# Fitting a minibinder around a loop tryptophan

A tryptophan stands out from a loop of the target, OLC1v1028073C3 from Pentapetalae, offering a broad aromatic ring to a 94-residue minibinder. All structures and effects on binding described here come from computation, and none has been measured.

Target sequence: MGANVSTWQEPNGSSLPPSQKKPQVIAFHSSAKWKVHFEALKQTSKLIVIDFTASWCGPCRYIEPAIYEFAAKYTDVEFVKIDVDELEDVAEEFGVQAMPTFILIKQGKQLDKIVGAKKEELQKKIEKHRV

Starting binder: GRFWFFKLFRLAGELFDKLLEAAGQEAMEIFYEAQEEFAEEASEVETKDEYVGLVKKYANKLKELAGGKNEARISELIAEDMAKLRALAEKLSQ

Co-folded model of the target and the binder:
């Protein structure tokens, strides 16, 4: 078992409230930490939804509440957020040419790609691939 | 790679935000719908020239969707930022 796939919050033993849960959407700010996390997830059967986003992207802000809603609903799915200005190398590796772009992956295989703030299409694809 | 894409897309996104600001926040949903179409088409362009043309197309579409509101300011923003976008695209082609 390689890298720790859970980088979203402090472990047990902190003063977290009892109702506190792991982050619904995990943001990565380091390419190295992302790669460690991504490699660890390849060892699971979990669906990963990668949200490639940018702070200057209006449609990205518009769909963001829906992404958090999906993350709360589909707790068996890993939701990840990558800012393309921070992690340009990762965005380039995935061939991102527009924001938002959602890439759906299982075990290192890309299953689908949704370009644009298409809430209903994204939800349908998540439900299709999470099983 | 296509790292030039993010530099051009950043300028395009900033232009679109300026146009929304000039058109007023009541235009937000219709502007974002048009930008959704832009993003889909942009994901398929292969050259910097195609990308620049696409930005111009959608900047003009957003101007139309503004319905004449603040039209002189919107036209000025388009002209200014499209010139910046073309200059950057030319620089990145070297």
């Amino acid at each position: 078992m390689g890298a720790n796939v859970s980088t979203w919050q402090e472990p047990n033993g902190s003063s977290l409230p009892p109702s506190q849960k792991k982050p619904q959407v995990i943001a990565f700010h380091s390419s190295a930490k992302w790669k460690v996390h991504f490699e660890a997830l390849k060892q699971t059967s979990k669906l990963i939804v990668i949200d490639f986003t940018a702070s200057w992207c209006g449609p990205c802000r518009y769909i963001e509440p829906a992404i958090y809603e999906f993350a709360a609903k589909y707790t068996d799915v890993e939701f990840v957020k990558i800012d393309v200005d921070e992690l340009e190398d990762v965005a380039e590796e995935f061939g991102v040419q527009a924001m938002p772009t959602f890439i759906l992956i299982k075990q290192g295989k890309q299953l689908d790609k949704i370009v644009g703030a298409k809430k209903e299409e994204l939800q349908k694809k998540i439900e299709k691939h999470r099983v | 790679g296509r790292f030039w894409f993010f530099k051009l897309f950043r300028l395009a996104g900033e232009l679109f935000d300026k146009l929304l600001e000039a058109a007023g926040q009541e235009a937000m949903e219709i502007f974002y719908e048009a930008q959704e179409e832009f993003a889909e088409e942009a994901s398929e362009v292969e050259t910097k020239d195609e990308y620049v043309g696409l930005v111009k197309k959608y900047a003009n579409k957003l101007k139309e969707l503004a319905g004449g509101k603040n039209e002189a300011r919107i036209s000025e923003l388009i002209a200014e930022d499209m010139a910046k976008l073309r200059a950057l695209a030319e620089k990145l082609s070297q």

The tryptophan is the target's W56. The binder's first helix runs past it and also meets target R61, D85 and a patch around V84 and A91. The second helix lies against target P59, Y62, V115 and K118, while target Q97 is approached by both helices and their neighboring loops. Each mutant is made from the best design so far and compared with it, and every swap is in the binder.

## 1. R10Y+E40Q

The double swap R10Y+E40Q is expected to hurt. In the starting binder, R10 rests against target W56 and forms a salt bridge with D85, while binder E40 pairs with target K118. Both replacements are uncharged, so neither salt bridge can survive. The mutant cannot be placed reliably on the target, which leaves its contacts unknown, and either swap could be responsible.

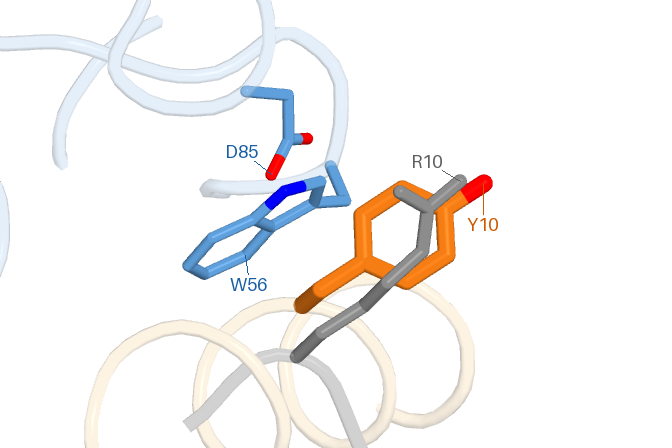
R10Y beside target W56 and D85, with the old side chain in gray, the new one in orange and target residues in blue. Throughout, dashed lines are the polar contacts of just the one model drawn; the description keeps to bonds found in a majority of the models.

## 2. G1N

G1N is expected to make little difference. At the binder's N-terminus, glycine and asparagine both just graze target E92. Binder R2 and F3 gain contact with that glutamate, but with no predicted benefit, so the starting design stays.

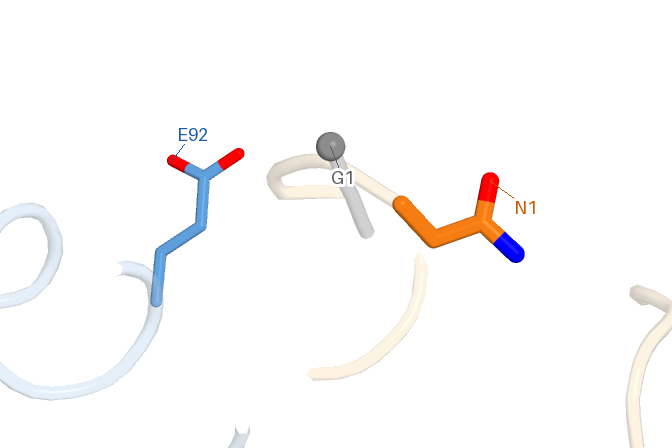
G1N next to target E92.

## 3. S43Q

For S43Q, the predicted effect is neutral. This second-helix serine lies against target V115, and the longer glutamine does the same. There seems to be room for a larger polar side chain, but the amide finds no new partner, and the swap is set aside.

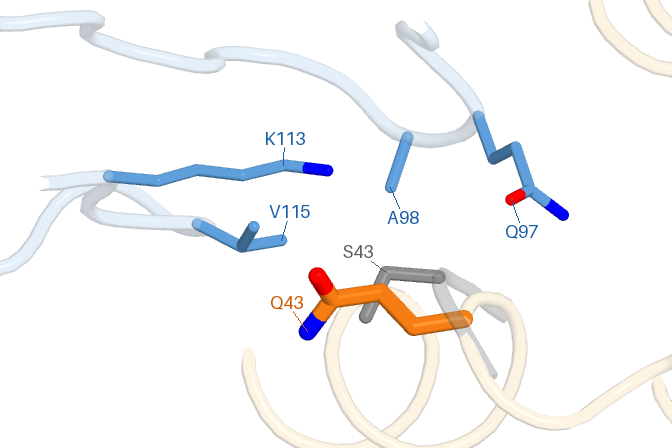
S43Q with target Q97, A98, K113 and V115.

## 4. F9A

F9A is expected to help greatly. From the first helix, the phenylalanine reaches target W56, Q97, A98 and M99, whereas alanine touches only W56. Losing contacts would not normally help, so a plausible inference is that the ring crowds the space between these target loops, and a methyl group lets the helix settle more comfortably. Alanine also favors helices. This mutant becomes the best design so far.

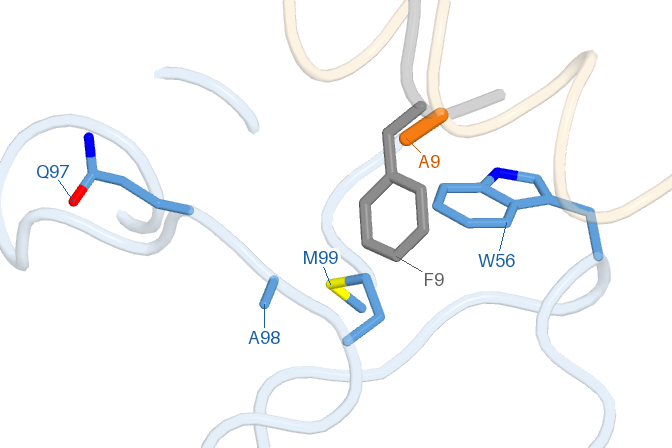
F9A among target W56, Q97, A98 and M99.

## 5. A9K

The predicted effect of A9K is strongly negative. Alanine sits against target W56, but the lysine mutant has no dependable modelled position from which to read contacts. A long, charged side chain is probably hard to accommodate here, especially if it must shed water without finding an acidic partner. Alanine stays.

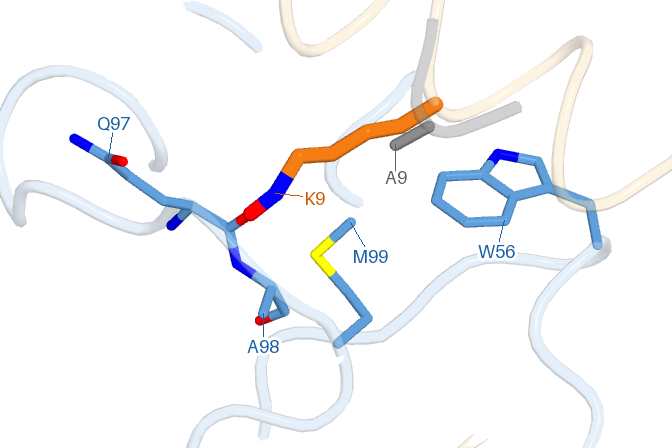
A9K with target W56, Q97, A98 and M99.

## 6. F6Y

Adding a hydroxyl through F6Y is expected to hurt. In the best design so far, this first-helix ring nestles against target V84, E88, A91 and V96. Tyrosine keeps most of that packing and makes a hydrogen bond to the V96 backbone. Elsewhere, binder G1 and V45 gain backbone hydrogen bonds, and binder F5 shifts from target A98 to M99. The new bonds may not repay the cost of fitting a polar group into a largely nonpolar patch, and F6 is retained.

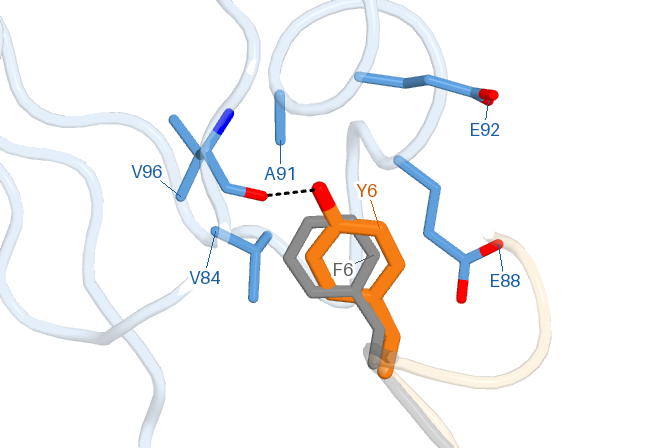
F6Y against target V84, E88, A91, E92 and V96.

## 7. D17Q+S43Q

Together, D17Q+S43Q have a negative predicted effect. Binder D17, in the first helix, forms a salt bridge with target R61, whereas glutamine only brushes W56, G58 and R61. Binder position 43 still meets target V115, but binder M28 loses touch with target Y62. Because S43Q alone is neutral in the starting design, the lost charge pair is the likelier cause, though D17Q is not tested separately. Neither swap is kept.

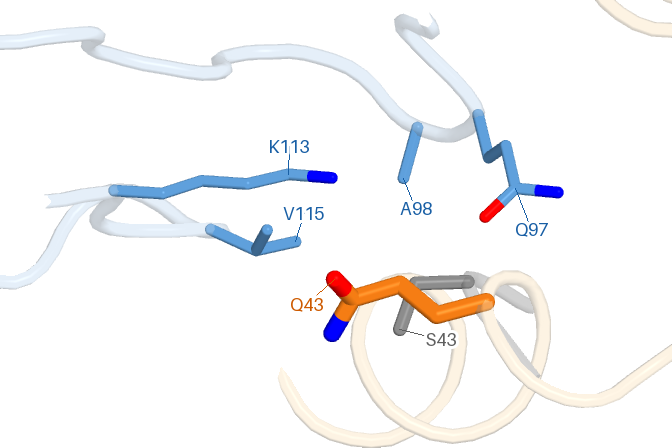
S43Q near target Q97, A98, K113 and V115.

## 8. F6Y+E14L

The mutant F6Y+E14L is expected to hurt binding. Tyrosine again bonds to the backbone of target V96. Further along the first helix, leucine lies against target W56, which the glutamate hardly reaches. Binder F5 gains target M99, while binder M28 loses target Y62. F6Y is already unfavorable alone, and the added contact with the tryptophan does not rescue it. Both swaps are dropped, leaving the value of E14L itself unknown.

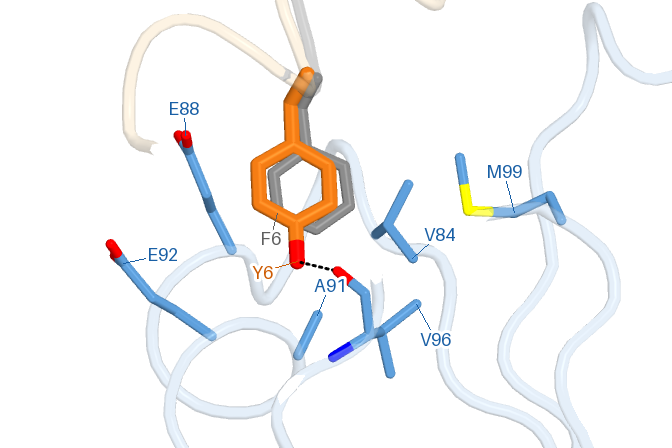
F6Y with target V84, E88, A91, E92, V96 and M99.

## 9. A9I

With A9I, the predicted effect is negative. Isoleucine keeps alanine's contact with target W56 and extends to Q97, while binder F5 loses target A98. Isoleucine, phenylalanine and lysine differ widely in chemistry, yet all are larger than alanine and all fare worse. Limited space is the simplest explanation that covers them, and A9 remains.

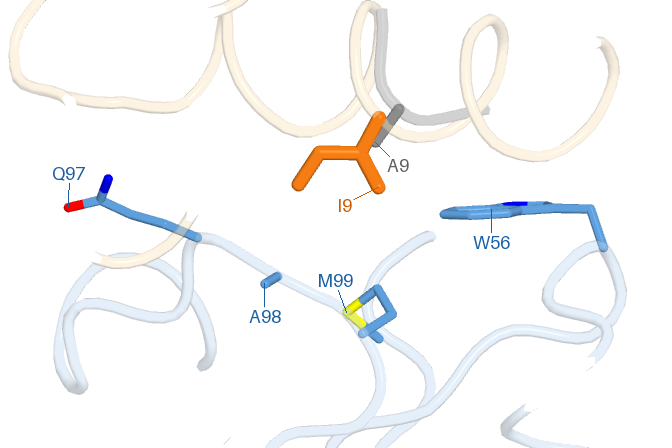
A9I beside target W56, Q97, A98 and M99.

## 10. R10H

R10H is expected to hurt severely. Histidine still lies against target W56, but the salt bridge to target D85 disappears. Arginine can lay its long side chain along an aromatic ring while carrying a positive charge to a nearby carboxylate. Histidine is shorter and mostly uncharged at neutral pH, which probably explains why it cannot do both jobs. The binder keeps R10.

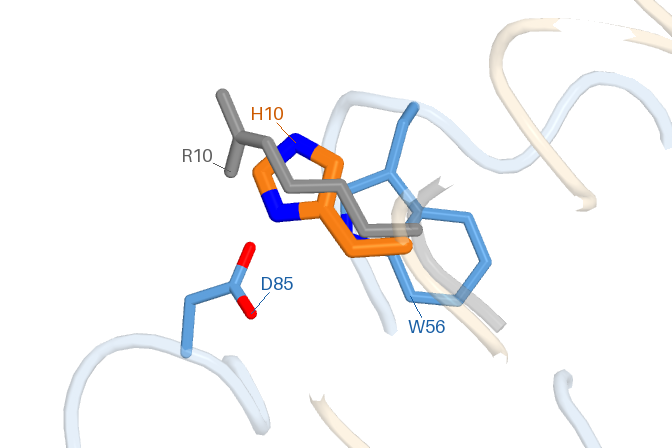
R10H with target W56 and D85.

## 11. R2N

No real change is predicted for R2N. This loop residue keeps its backbone hydrogen bond to target E92 but gives up its contact with Q97. Meanwhile, binder F5 and F6 reach target M99, and the backbone of binder A42 bonds to Q97. The gains may offset the loss, or the arginine side chain may contribute little. The swap is not carried forward.

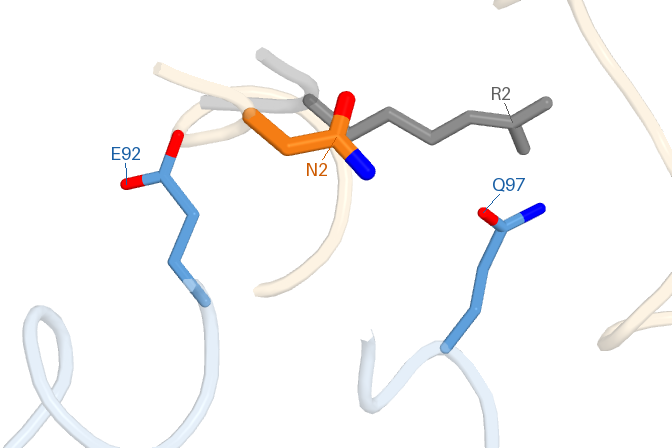
R2N near target E92 and Q97.

## 12. R2K+F5L

The predicted effect of R2K+F5L is strongly positive. With lysine, position 2 loses its backbone bond to target E92, but stays against Q97 and now forms a hydrogen bond with it. Leucine, in the first helix, keeps the phenylalanine's contact with Q97 and lets go of target A98. Binder F6 trades target V96 for M99, and the backbones of binder A42 and S43 gain hydrogen bonds to Q97.

The slimmer side chains may let the binder close more neatly around that glutamine, although their separate contributions are unresolved. Both swaps enter the best design so far.

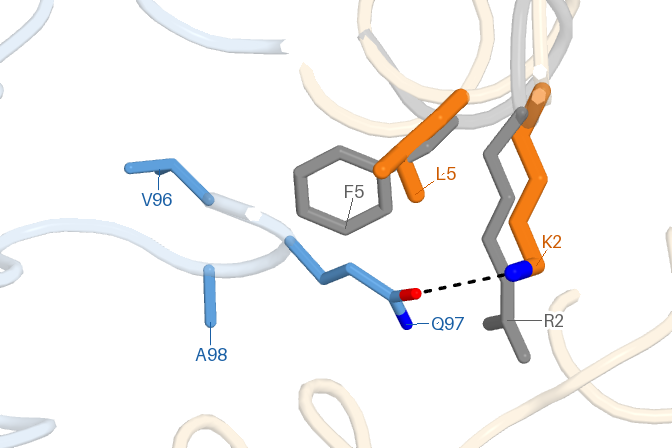
R2K+F5L with target V96, Q97 and A98.

## 13. E40F

E40F is expected to hurt badly. The second-helix glutamate lies alongside target K118 and forms a salt bridge with it. Phenylalanine replaces that negative charge with a bulky nonpolar ring. The mutant's placement is too uncertain to assign contacts, but the result fits a need for charge pairing here, as does the earlier mutant containing E40Q. E40 stays.

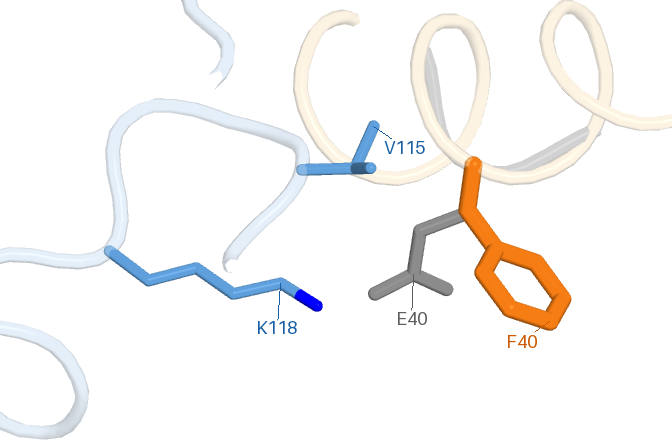
E40F laid onto the earlier design's pose, with target V115 and K118.

## 14. K2H

K2H is expected neither to help nor to hurt. Lysine touches target Q97 and forms a hydrogen bond with it, while histidine only skims E92 and Q97. Together with R2N, this suggests that binder position 2 is tolerant, and that the lysine's hydrogen bond is dispensable. With nothing gained, K2 is retained.

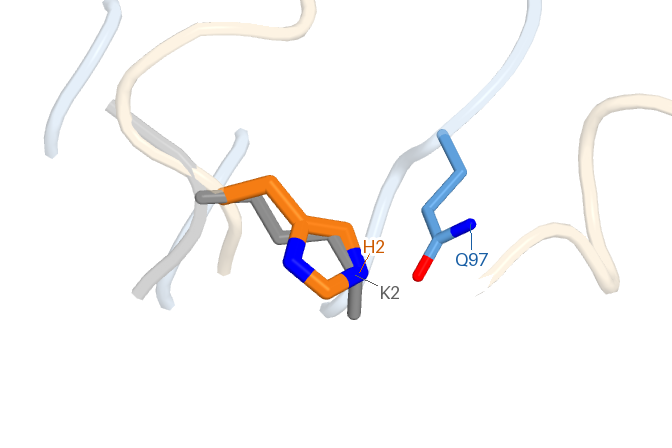
K2H beside target Q97.

## 15. E36N

For E36N, the predicted effect is positive. The second-helix glutamate makes only glancing contact with target A117 and K118. Asparagine fits against G116, A117 and K118 and forms a hydrogen bond with the A117 backbone. A short, neutral amide seems to suit this loop's backbone better than a longer carboxylate, even with a lysine nearby. The swap joins the best design so far.

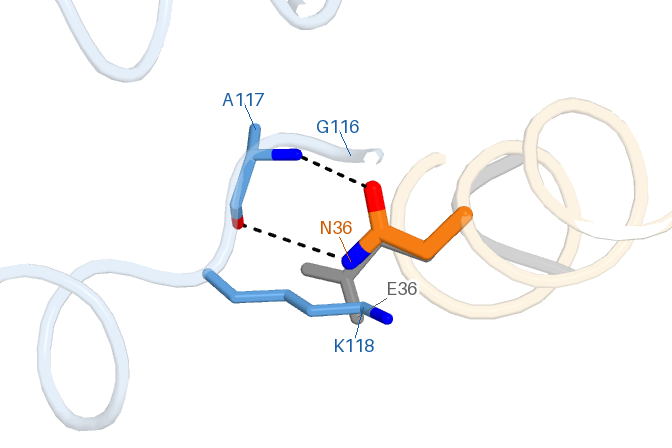
E36N with target G116, A117 and K118.

## 16. L5F+Y32F

Combining L5F+Y32F is expected to hurt. At binder position 5, phenylalanine keeps target Q97 and adds M99. At position 32, in the second helix, the ring still meets target G58, P59 and Y62 without its hydroxyl. Binder E40 also gains packing against target K118. These contacts do not explain the decline, and the two swaps cannot be separated. Neither is kept.

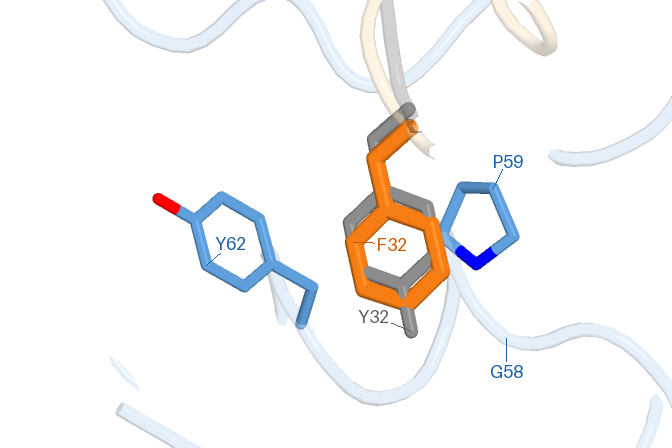
Y32F against target G58, P59 and Y62.

## What this target wants from a binder

The best design overall is mutant 15, which carries R2K+F5L+F9A+E36N relative to the start. It is predicted to bind far better than the starting design, and its interface is modelled with confidence.

Final binder: GKFWLFKLARLAGELFDKLLEAAGQEAMEIFYEAQNEFAEEASEVETKDEYVGLVKKYANKLKELAGGKNEARISELIAEDMAKLRALAEKLSQ

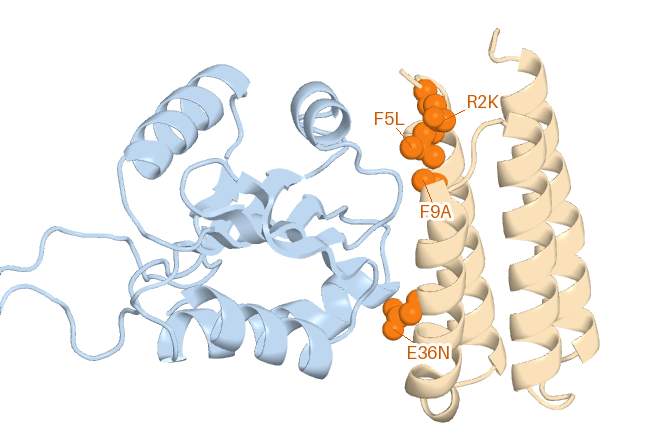
The whole final complex, with the target in pale blue, the binder in pale orange and side chains that differ from the start as orange spheres.

Around target W56, the predictions favor a small side chain at binder position 9, with alanine the best of those tried, followed by an arginine at 10 that also reaches target D85. They favor keeping acidic residues at binder positions 17 and 40, opposite target R61 and K118, though the evidence for 17 comes from a double swap. Phenylalanine is preferred to tyrosine at position 6, against target V84 and A91, and a short amide at 36 suits the backbone of target A117.

In the favored design, target Q97 is enclosed by binder K2 and L5 and by backbone hydrogen bonds from A42, S43 and V45, although positions 2 and 43 appear to tolerate other polar side chains. Binder M28, Y32 and Q35 cover the target's P59 and Y62 surface, but their individual roles are untested.

The predictions argue against bulk at position 9, a hydroxyl on the ring at 6, and removal of the charges that form salt bridges. They favor side chains that match the available space and nearby charge, even when a larger one would touch more of the target.